The target is BamE, an outer membrane protein assembly factor from Candidatus Nitrohelix vancouverensis; the chain here may be one domain of it: MCLALVLCLGLAACGTTGQKFDENLFGSIENGKTTQKEILDMFGPPYQKGLENGDFIWVYEYNKYNLLSGNVSKDLHISFDRDGIVKSHQFMSN

The binder is a nanobody, a single antibody domain that binds through three loops, CDR1 to CDR3. Residues are numbered sequentially along each chain shown. The starting design: QVQLQESGGGLVQAGGSLRLSCAASGSDVSEHVTTWYRQAPGKQREWVATMTRSGSTNYASSVEGRFTLSRDNAKNTVYLQMNSLKPEDTAVYYCNLKKDGVDYWGQGTQVTVSS

Folding the sequences together gives this model.
Amino acid sequence: MCLALVLCLGLAACGTTGQKFDENLFGSIENGKTTQKEILDMFGPPYQKGLENGDFIWVYEYNKYNLLSGNVSKDLHISFDRDGIVKSHQFMSN
Amino acid sequence: QVQLQESGGGLVQAGGSLRLSCAASGSDVSEHVTTWYRQAPGKQREWVATMTRSGSTNYASSVEGRFTLSRDNAKNTVYLQMNSLKPEDTAVYYCNLKKDGVDYWGQGTQVTVSS
Repeated sequence: MCLALVLCLGLAACGTTGQKFDENLFGSIENGKTTQKEILDMFGPPYQKGLENGDFIWVYEYNKYNLLSGNVSKDLHISFDRDGIVKSHQFMSN
Repeated sequence: QVQLQESGGGLVQAGGSLRLSCAASGSDVSEHVTTWYRQAPGKQREWVATMTRSGSTNYASSVEGRFTLSRDNAKNTVYLQMNSLKPEDTAVYYCNLKKDGVDYWGQGTQVTVSS
């Protein structure tokens, strides 16, 4: 087997993107009540910010890549109305 | 530098009450999400309760109806009122303050509930 294959696997074997966030806090998010500031307090700055149909979207993402133990993928998507109040939120994990 | 000090733990008989305090210095508790965790020997840390900056509270099902979070901004202190205590509530209780995703922890206070 080539040395290049081993080096590629070694370089791609481990990695982390995003930042861990505390899943226990999801129950404290109240649609129609929780503010952007409270979300910032709970989870810190979002990984991405965007717009969807005129609503502000914040995305929190945590991915950990490990060929030996498997991958971790966790995403929290939050939409806000124009007043900065949570309109909806969705958590997805593998 | 933010520092937290828990107090109010101790030995109490089942059915009794304790009030834990978490006094902060170096930052205002009113600017943080407050969470209490607990850890019994040999067990993983367990989430107990959270109070948001606006004062909304959420509790673990095992303590809901028995524990109450509150905050005194003038004393820069968060409280956990624990009523109807059970032996399974025995643990070290940790106060956590979180702001902008940054955690601050105290050293914990021991609660022991005897049957």

BamE belongs to the machinery that inserts proteins into the bacterial outer membrane. The site combines helical residues (N24, L25, G27, S28, K37, E38, L40, D41, M42, F43) with loop residues (D22, E30, G44, P45). It is a mixed surface: greasy at L25, L40 and M42, acidic at E30, E38 and D41, and basic at K37.

In the starting model, binder V33 in CDR1 packs on D41 and M42. In CDR2, T50 packs on L25, T52 and S54 hydrogen-bond to E38, and R53 pairs with D41. In CDR3, K98 lies on L25 and M42, D100 pairs with K37, and G101 bonds backbone to backbone with L40 and D41. From the framework, Y37 reaches D22 and W47 packs on N24.

Every structure and every effect on binding described here is a model's prediction; none has been tested at the bench.

## Variant 1: D100->R

D100, in CDR3, forms a salt bridge with target K37 but sits close to D41, which carries the same charge. The replacement reverses its charge.

Under D100->R, predicted affinity for the target holds steady, and the running best stays as it was. R100 now packs on L40, and its backbone hydrogen-bonds to D41. Losing the K37 pair is probably offset by relief from the like charge at D41.

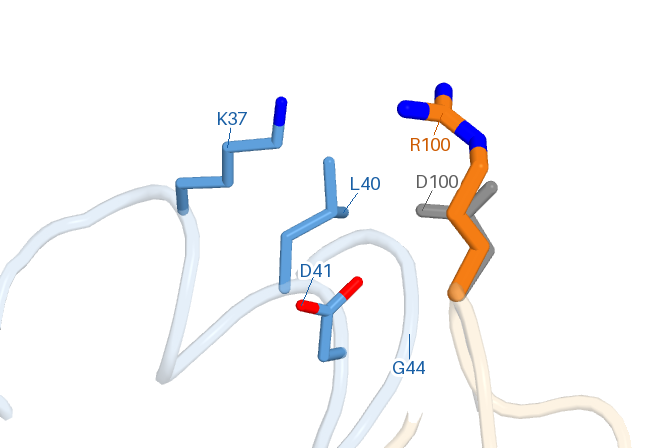
Close-up of D100->R with target residues K37, L40, D41 and G44; the old side chain is gray, the new one orange and the target blue. These views use one predicted model apiece and draw its polar contacts as dashes; the discussion ignores those that don't recur across predictions.

## Variant 2: D100->Y, G101->V

D100 again gives up its place between K37 and D41. Its neighbor G101, which has no side chain, pairs through its backbone with L40 and D41.

For D100->Y with G101->V, the model expects binding to fall, so neither is kept. It offers no placement it trusts for the new residues. One possible reason is that valine adds bulk where glycine lets the two backbones meet.

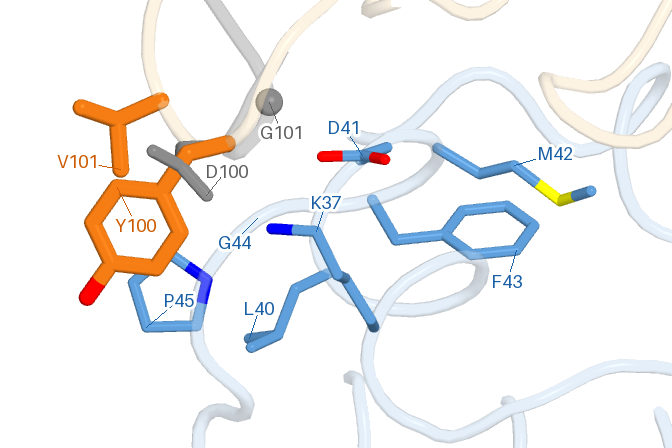
Close-up of D100->Y and G101->V beside target residues K37, L40, D41, M42, F43, G44 and P45.

## Variant 3: K98->H, D100->S

K98, in CDR3, lays its long side chain on L25 and M42. D100 holds its salt bridge with K37.

K98->H, D100->S vs. the running best: weaker, the model predicts, and the running best is unchanged. The new contacts are not resolved with confidence. Histidine is shorter than lysine and may cover L25 and M42 less well, though the pair of edits can't be separated.

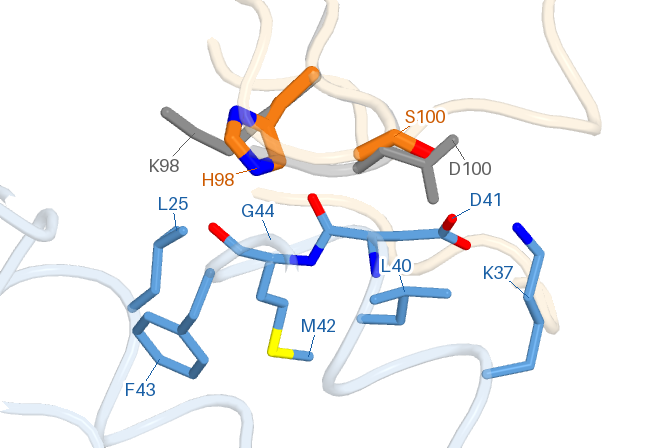
Close-up of K98->H and D100->S, laid onto the earlier design's pose, with target residues L25, K37, L40, D41, M42, F43 and G44.

## Variant 4: E31->K, V33->T

Both positions are in CDR1. E31 makes only marginal contact with D41, while V33 packs on D41 and M42.

By the model's reckoning, the E31->K, V33->T variant is a stronger binder than the running best, and both replacements are carried forward. T33 hydrogen-bonds to D41 through both backbone and side chain, and H32 now bonds to D41 too. The salt bridges from R53 to D41 and from D100 to K37 disappear. A likely reason is that polar threonine suits acidic D41 better than valine does; K31 also removes a like charge nearby, and the two effects are not isolated.

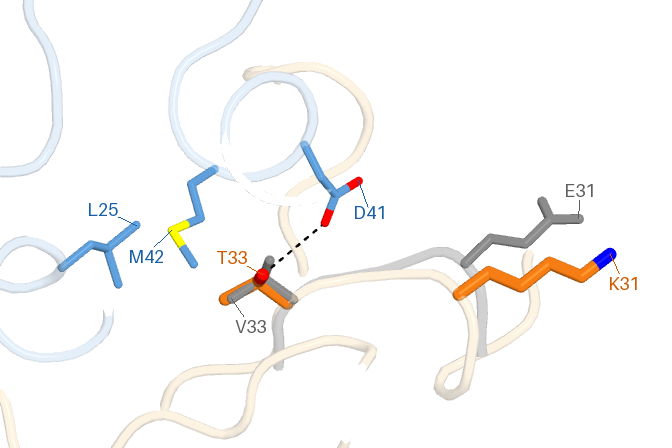
Close-up of V33->T and E31->K with target residues L25, D41 and M42.

## Variant 5: H32->S, R53->Y, G101->Y

In the new running best, H32 hydrogen-bonds to D41 and packs on it. R53 packs on K37 and E38, with its charge close to that of K37. G101 keeps its backbone pairing with D41.

Under H32->S, R53->Y and G101->Y, predicted affinity for the target goes down, and all three are dropped. The model does not settle on a reliable arrangement. Tyrosine's bulk at 101 may disturb the close backbone contact there.

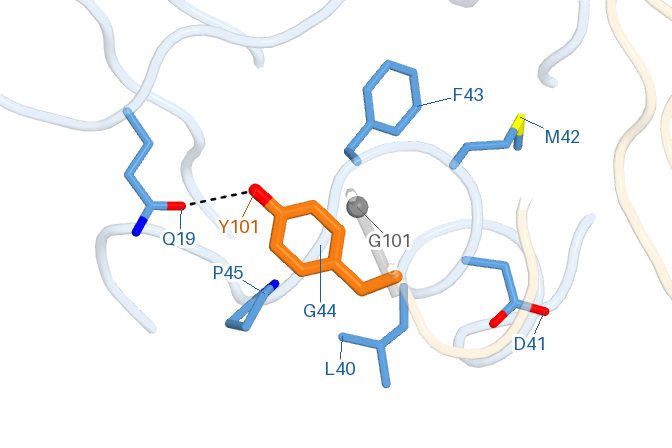
Close-up of G101->Y with target residues Q19, L40, D41, M42, F43, G44 and P45.

## Variant 6: T33->N, R53->I, S56->H

T33 bonds to D41, R53 packs on K37 and E38, and S56, in CDR2, hydrogen-bonds to E30 and K33.

For T33->N, R53->I and S56->H, the model expects binding to fall by a large margin, and the running best stands. With no trustworthy pose and three edits together, the cause stays open; one candidate is histidine's greater size at a spot that held a small serine.

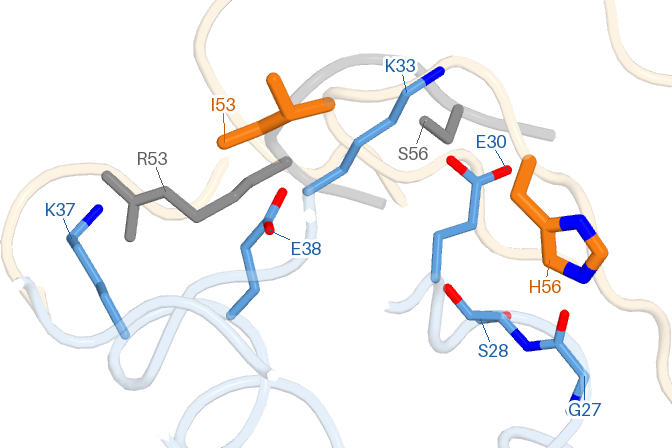
Close-up of S56->H and R53->I with target residues G27, S28, E30, K33, K37 and E38.

## Variant 7: K98->L, D100->E

K98 now packs on D22 as well as L25 and M42. D100 bonds to D41 through its backbone, while its side chain stays near that like charge.

K98->L, D100->E vs. the running best: far weaker, by prediction, and neither is kept. The contacts can't be read with confidence. Leucine could still touch greasy neighbors, but it is shorter than lysine and has no positive charge to offer D22.

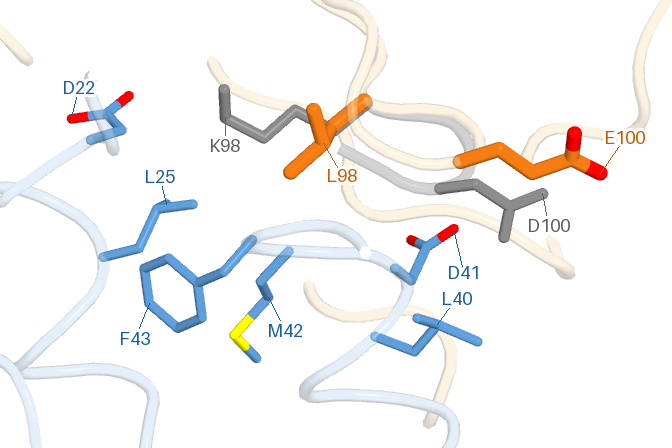
Close-up of K98->L and D100->E, laid onto the earlier design's pose, with target residues D22, L25, L40, D41, M42 and F43.

## Variant 8: T50->S, S54->L, K98->L

T50 packs on L25. S54 hydrogen-bonds to E38 through both backbone and side chain. K98 packs on D22, L25 and M42.

By the model's reckoning, the T50->S, S54->L, K98->L variant is a much weaker binder than the running best, which remains in place. No dependable pose emerges. Leucine at 54 has no polar group with which to replace serine's side-chain bond to E38, which may be part of the loss.

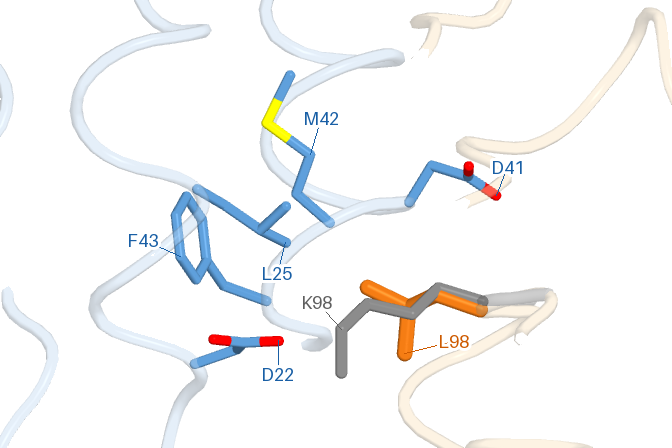
Close-up of K98->L, laid onto the earlier design's pose, with target residues D22, L25, D41, M42 and F43.

## Variant 9: D100->R

This is the first replacement again, now in the improved background, where D100 bonds to D41 by its backbone and no longer pairs with K37.

Under D100->R, predicted affinity for the target holds steady, and D100 is retained. R100 packs on L40, while the backbone bond to D41 and the one from S56 to E30 are lost. Relief from the like charge at D41 may balance those losses.

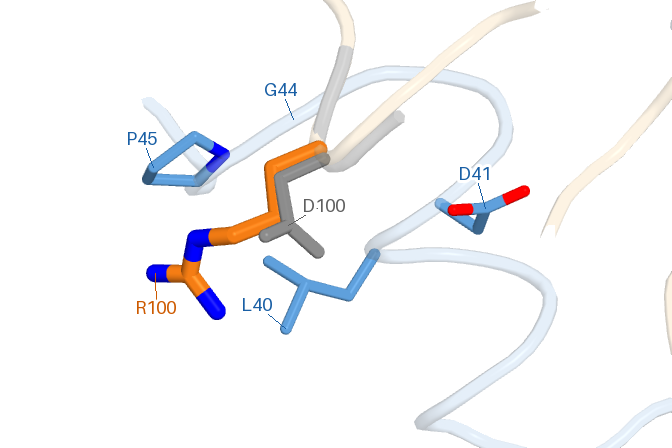
Close-up of D100->R with target residues L40, D41, G44 and P45.

## Variant 10: R53->S

R53, in CDR2, packs on K37 and E38, with its positive charge close to that of K37.

For R53->S, the model expects binding to rise, and S53 joins the running best. S53 hydrogen-bonds to E38, and K31 gains a backbone bond to K37. Some contacts go, including the T33 backbone bond to D41 and T52's packing on M42. The likely gain is the removal of one positive charge facing another.

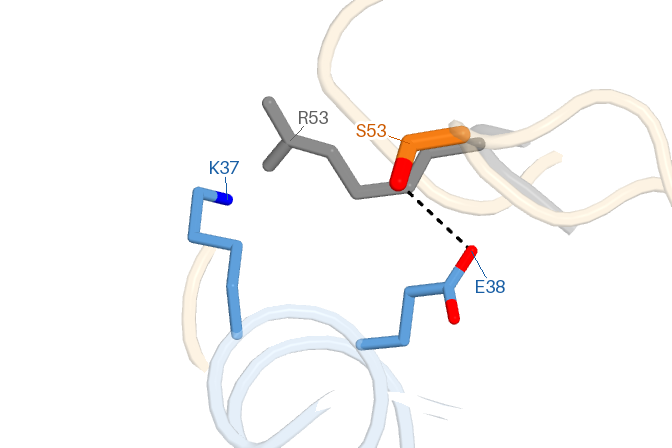
Close-up of R53->S with target residues K37 and E38.

## Variant 11: T50->E, S56->A, D100->E

T50 packs on L25, S56 hydrogen-bonds to E30, and D100 bonds to D41 through its backbone.

T50->E, S56->A, D100->E vs. the running best: far weaker, as modelled, and nothing is carried forward. The new residues have no confident placement. Glutamate at 50 would put a charge against greasy L25, a poor match that may contribute.

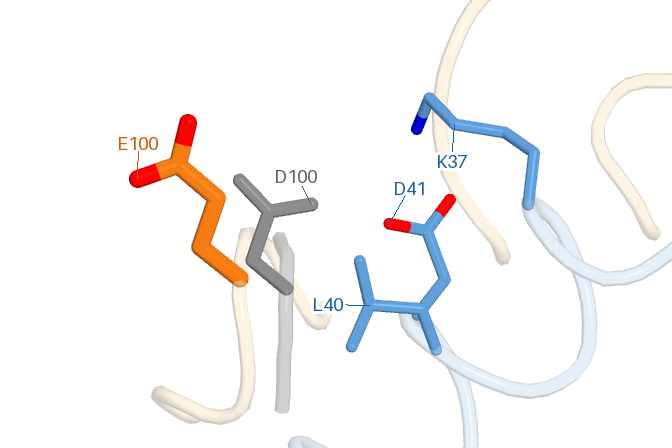
Close-up of D100->E, laid onto the earlier design's pose, with target residues K37, L40 and D41.

## Variant 12: D100->R

The same charge reversal is now tested with S53 in place. D100 still has its backbone bond to D41 and its like charge nearby.

By the model's reckoning, the D100->R variant is as good a binder as the running best, which does not change. R100 packs on L40 and keeps the backbone bond to D41, and K98 regains contact with D22. The contacts look slightly richer, yet they don't explain why the prediction stays level.

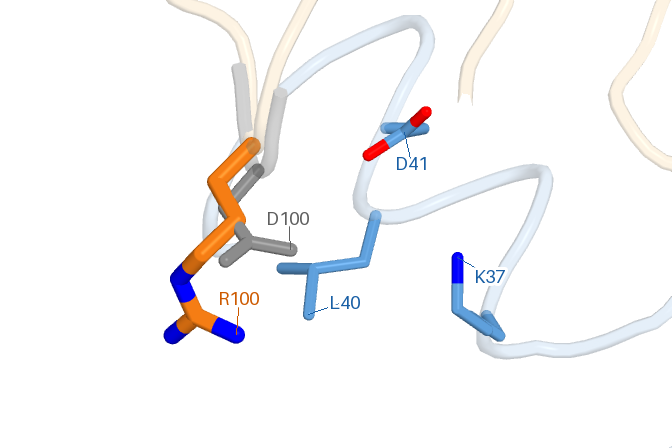
Close-up of D100->R with target residues K37, L40 and D41.

## Variant 13: H32->K, S54->R, G101->K

H32 bonds to and packs on D41, S54 bonds to E38, and G101 pairs by backbone with L40 and D41.

Under H32->K, S54->R and G101->K, predicted affinity for the target goes down sharply, and the running best holds its place. Yet K32 forms a salt bridge with D41, and R54 forms them with E30 and E38. K101 packs on P45, but the glycine's backbone pairing is gone, the whole pose shifts, and K98 leaves L25. New charge pairs apparently don't repay the loss of that close fit.

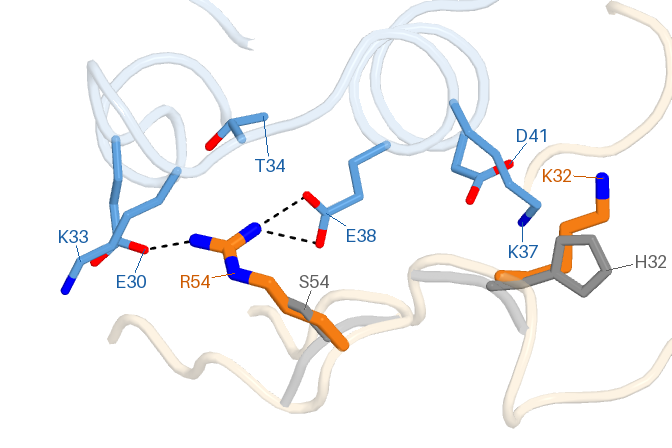
Close-up of S54->R and H32->K with target residues E30, K33, T34, K37, E38 and D41.

## Variant 14: K31->Q, S53->R, K98->I

K31 bonds to K37 through its backbone, S53 bonds to E38, and K98 packs on L25 and M42.

For K31->Q, S53->R and K98->I, the model expects binding to fall steeply, so all three are set aside. It gives no firm picture of the interface. Arginine at 53 would bring back the positive charge near K37, and isoleucine is shorter than lysine; either could contribute.

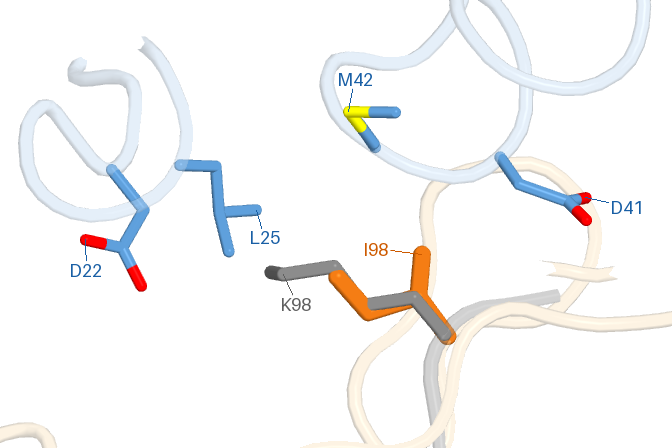
Close-up of K98->I, laid onto the earlier design's pose, with target residues D22, L25, D41 and M42.

## Variant 15: K31->F, K98->G

K31 has its backbone bond to K37, and K98 its packing on L25 and M42.

K31->F, K98->G vs. the running best: far weaker, the model predicts, and the running best is kept. The pose is too uncertain to interpret. Glycine has no side chain to cover L25 and M42, a plausible source of the loss.

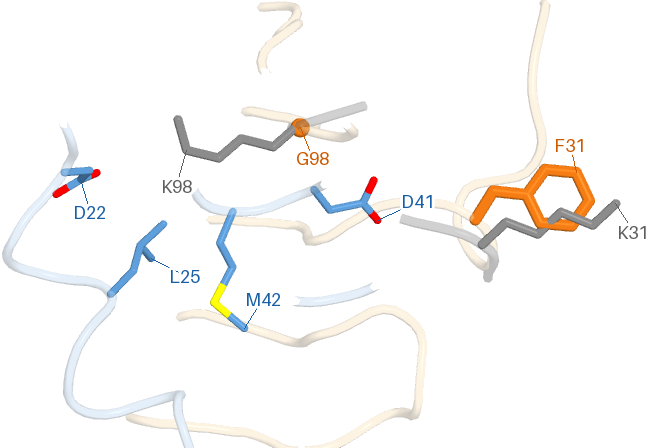
Close-up of K98->G and K31->F, laid onto the earlier design's pose, with target residues D22, L25, D41 and M42.

## Variant 16: K31->S, T35->S, S53->L

K31 bonds to K37 by its backbone, T35 only grazes L25, and S53 hydrogen-bonds to E38.

By the model's reckoning, the K31->S, T35->S, S53->L variant is as good a binder as the running best, and none of it is adopted. S31 makes slight contact with K37 and D41, S35 still grazes L25, and L53 packs on E38 without the hydrogen bond. T33 regains its backbone bond to D41, and T52 its packing on M42, which may make up the difference.

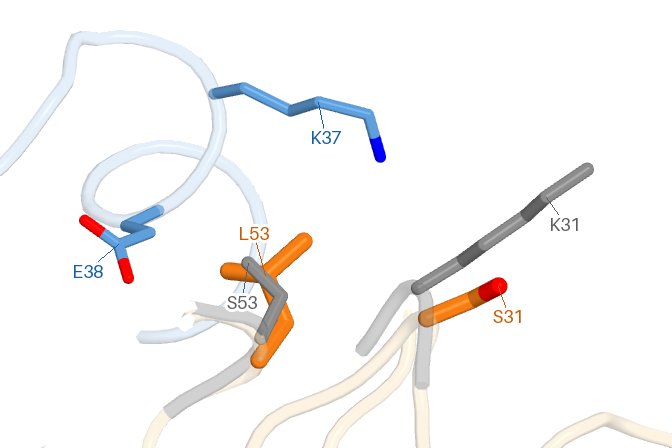
Close-up of S53->L and K31->S with target residues K37 and E38.

## Variant 17: S53->T, D100->E

S53 hydrogen-bonds to E38. D100 has its backbone bond to D41 and a like charge beside it.

Under S53->T and D100->E, predicted affinity for the target goes down, and both are dropped. T53 bonds to E38 through backbone and side chain, and E100 keeps the backbone bond to D41. However, T52 and the S54 backbone lose bonds to E38, and H32 no longer packs on D41. Threonine's extra bulk may have displaced its neighbors.

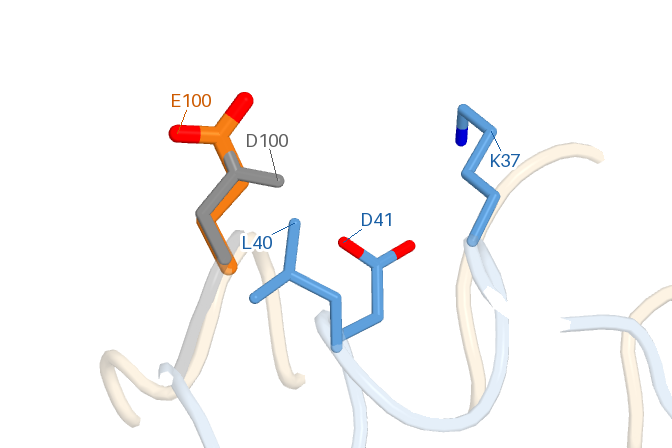
Close-up of D100->E with target residues K37, L40 and D41.

## Variant 18: K31->D, S56->P, D100->R

K31 bonds to K37 through its backbone, S56 hydrogen-bonds to E30, and D100 sits by D41 with a like charge.

For K31->D, S56->P and D100->R, the model expects binding to rise, and all three enter the running best. D31 keeps the backbone bond and adds a salt bridge with K37. P56 only brushes E30, while R100 packs on L40 and bonds to D41 by its backbone. H32 loses its contacts with D41, and S53 its bond to E38. Opposite charges at D31 and K37 are a likely reason, but no variant tests that edit alone.

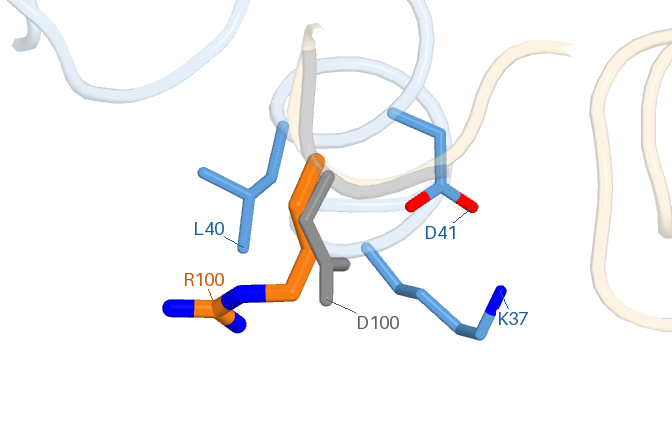
Close-up of D100->R with target residues K37, L40 and D41.

## The overall best

The last variant is the best overall, predicted to bind far more strongly than the starting design, with moderate confidence in its interface: QVQLQESGGGLVQAGGSLRLSCAASGSDVSDHTTTWYRQAPGKQREWVATMTSSGPTNYASSVEGRFTLSRDNAKNTVYLQMNSLKPEDTAVYYCNLKKRGVDYWGQGTQVTVSS

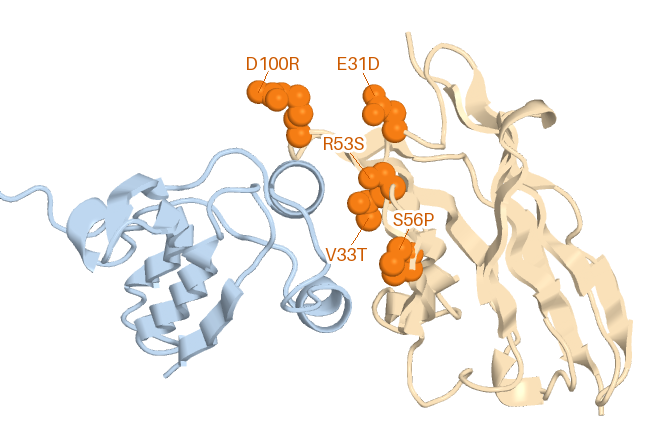
The whole final complex, with the target pale blue, the binder pale orange, and the side chains that differ from the start shown as orange spheres.

## What this target wants from a binder

The predictions favor a long, positively charged side chain at 98, lying over L25 and M42 near acidic D22 and D41. Histidine, leucine, isoleucine and glycine all appear there only in weaker variants, though always with other edits. They also favor glycine at 101, where the backbone meets L40 and D41; valine, tyrosine and lysine each accompany a loss.

Around the acidic residues, small polar side chains do well: threonine at 33 near D41, and serine at 54 against E38. At 50, threonine suits L25, and neither serine nor glutamate appears in a successful variant. T52, Y37 and W47 also touch the target, but they are never varied, so their importance is untested.

Near K37, the clearest lesson is to avoid positive charge at 53, since R53->S helps on its own. Serine is not uniquely required, because leucine is tolerated alongside other edits. Aspartate at 31 looks promising for pairing with K37, but its effect is not isolated. At 100, arginine alone is neutral each time, and glutamate appears only in weaker combinations. The serine bond at 56 seems dispensable, since proline is accepted in the best design.

Above all, the predictions favor protecting the close fit of CDR3 before adding charge: new salt bridges do not rescue a variant whose pose has shifted.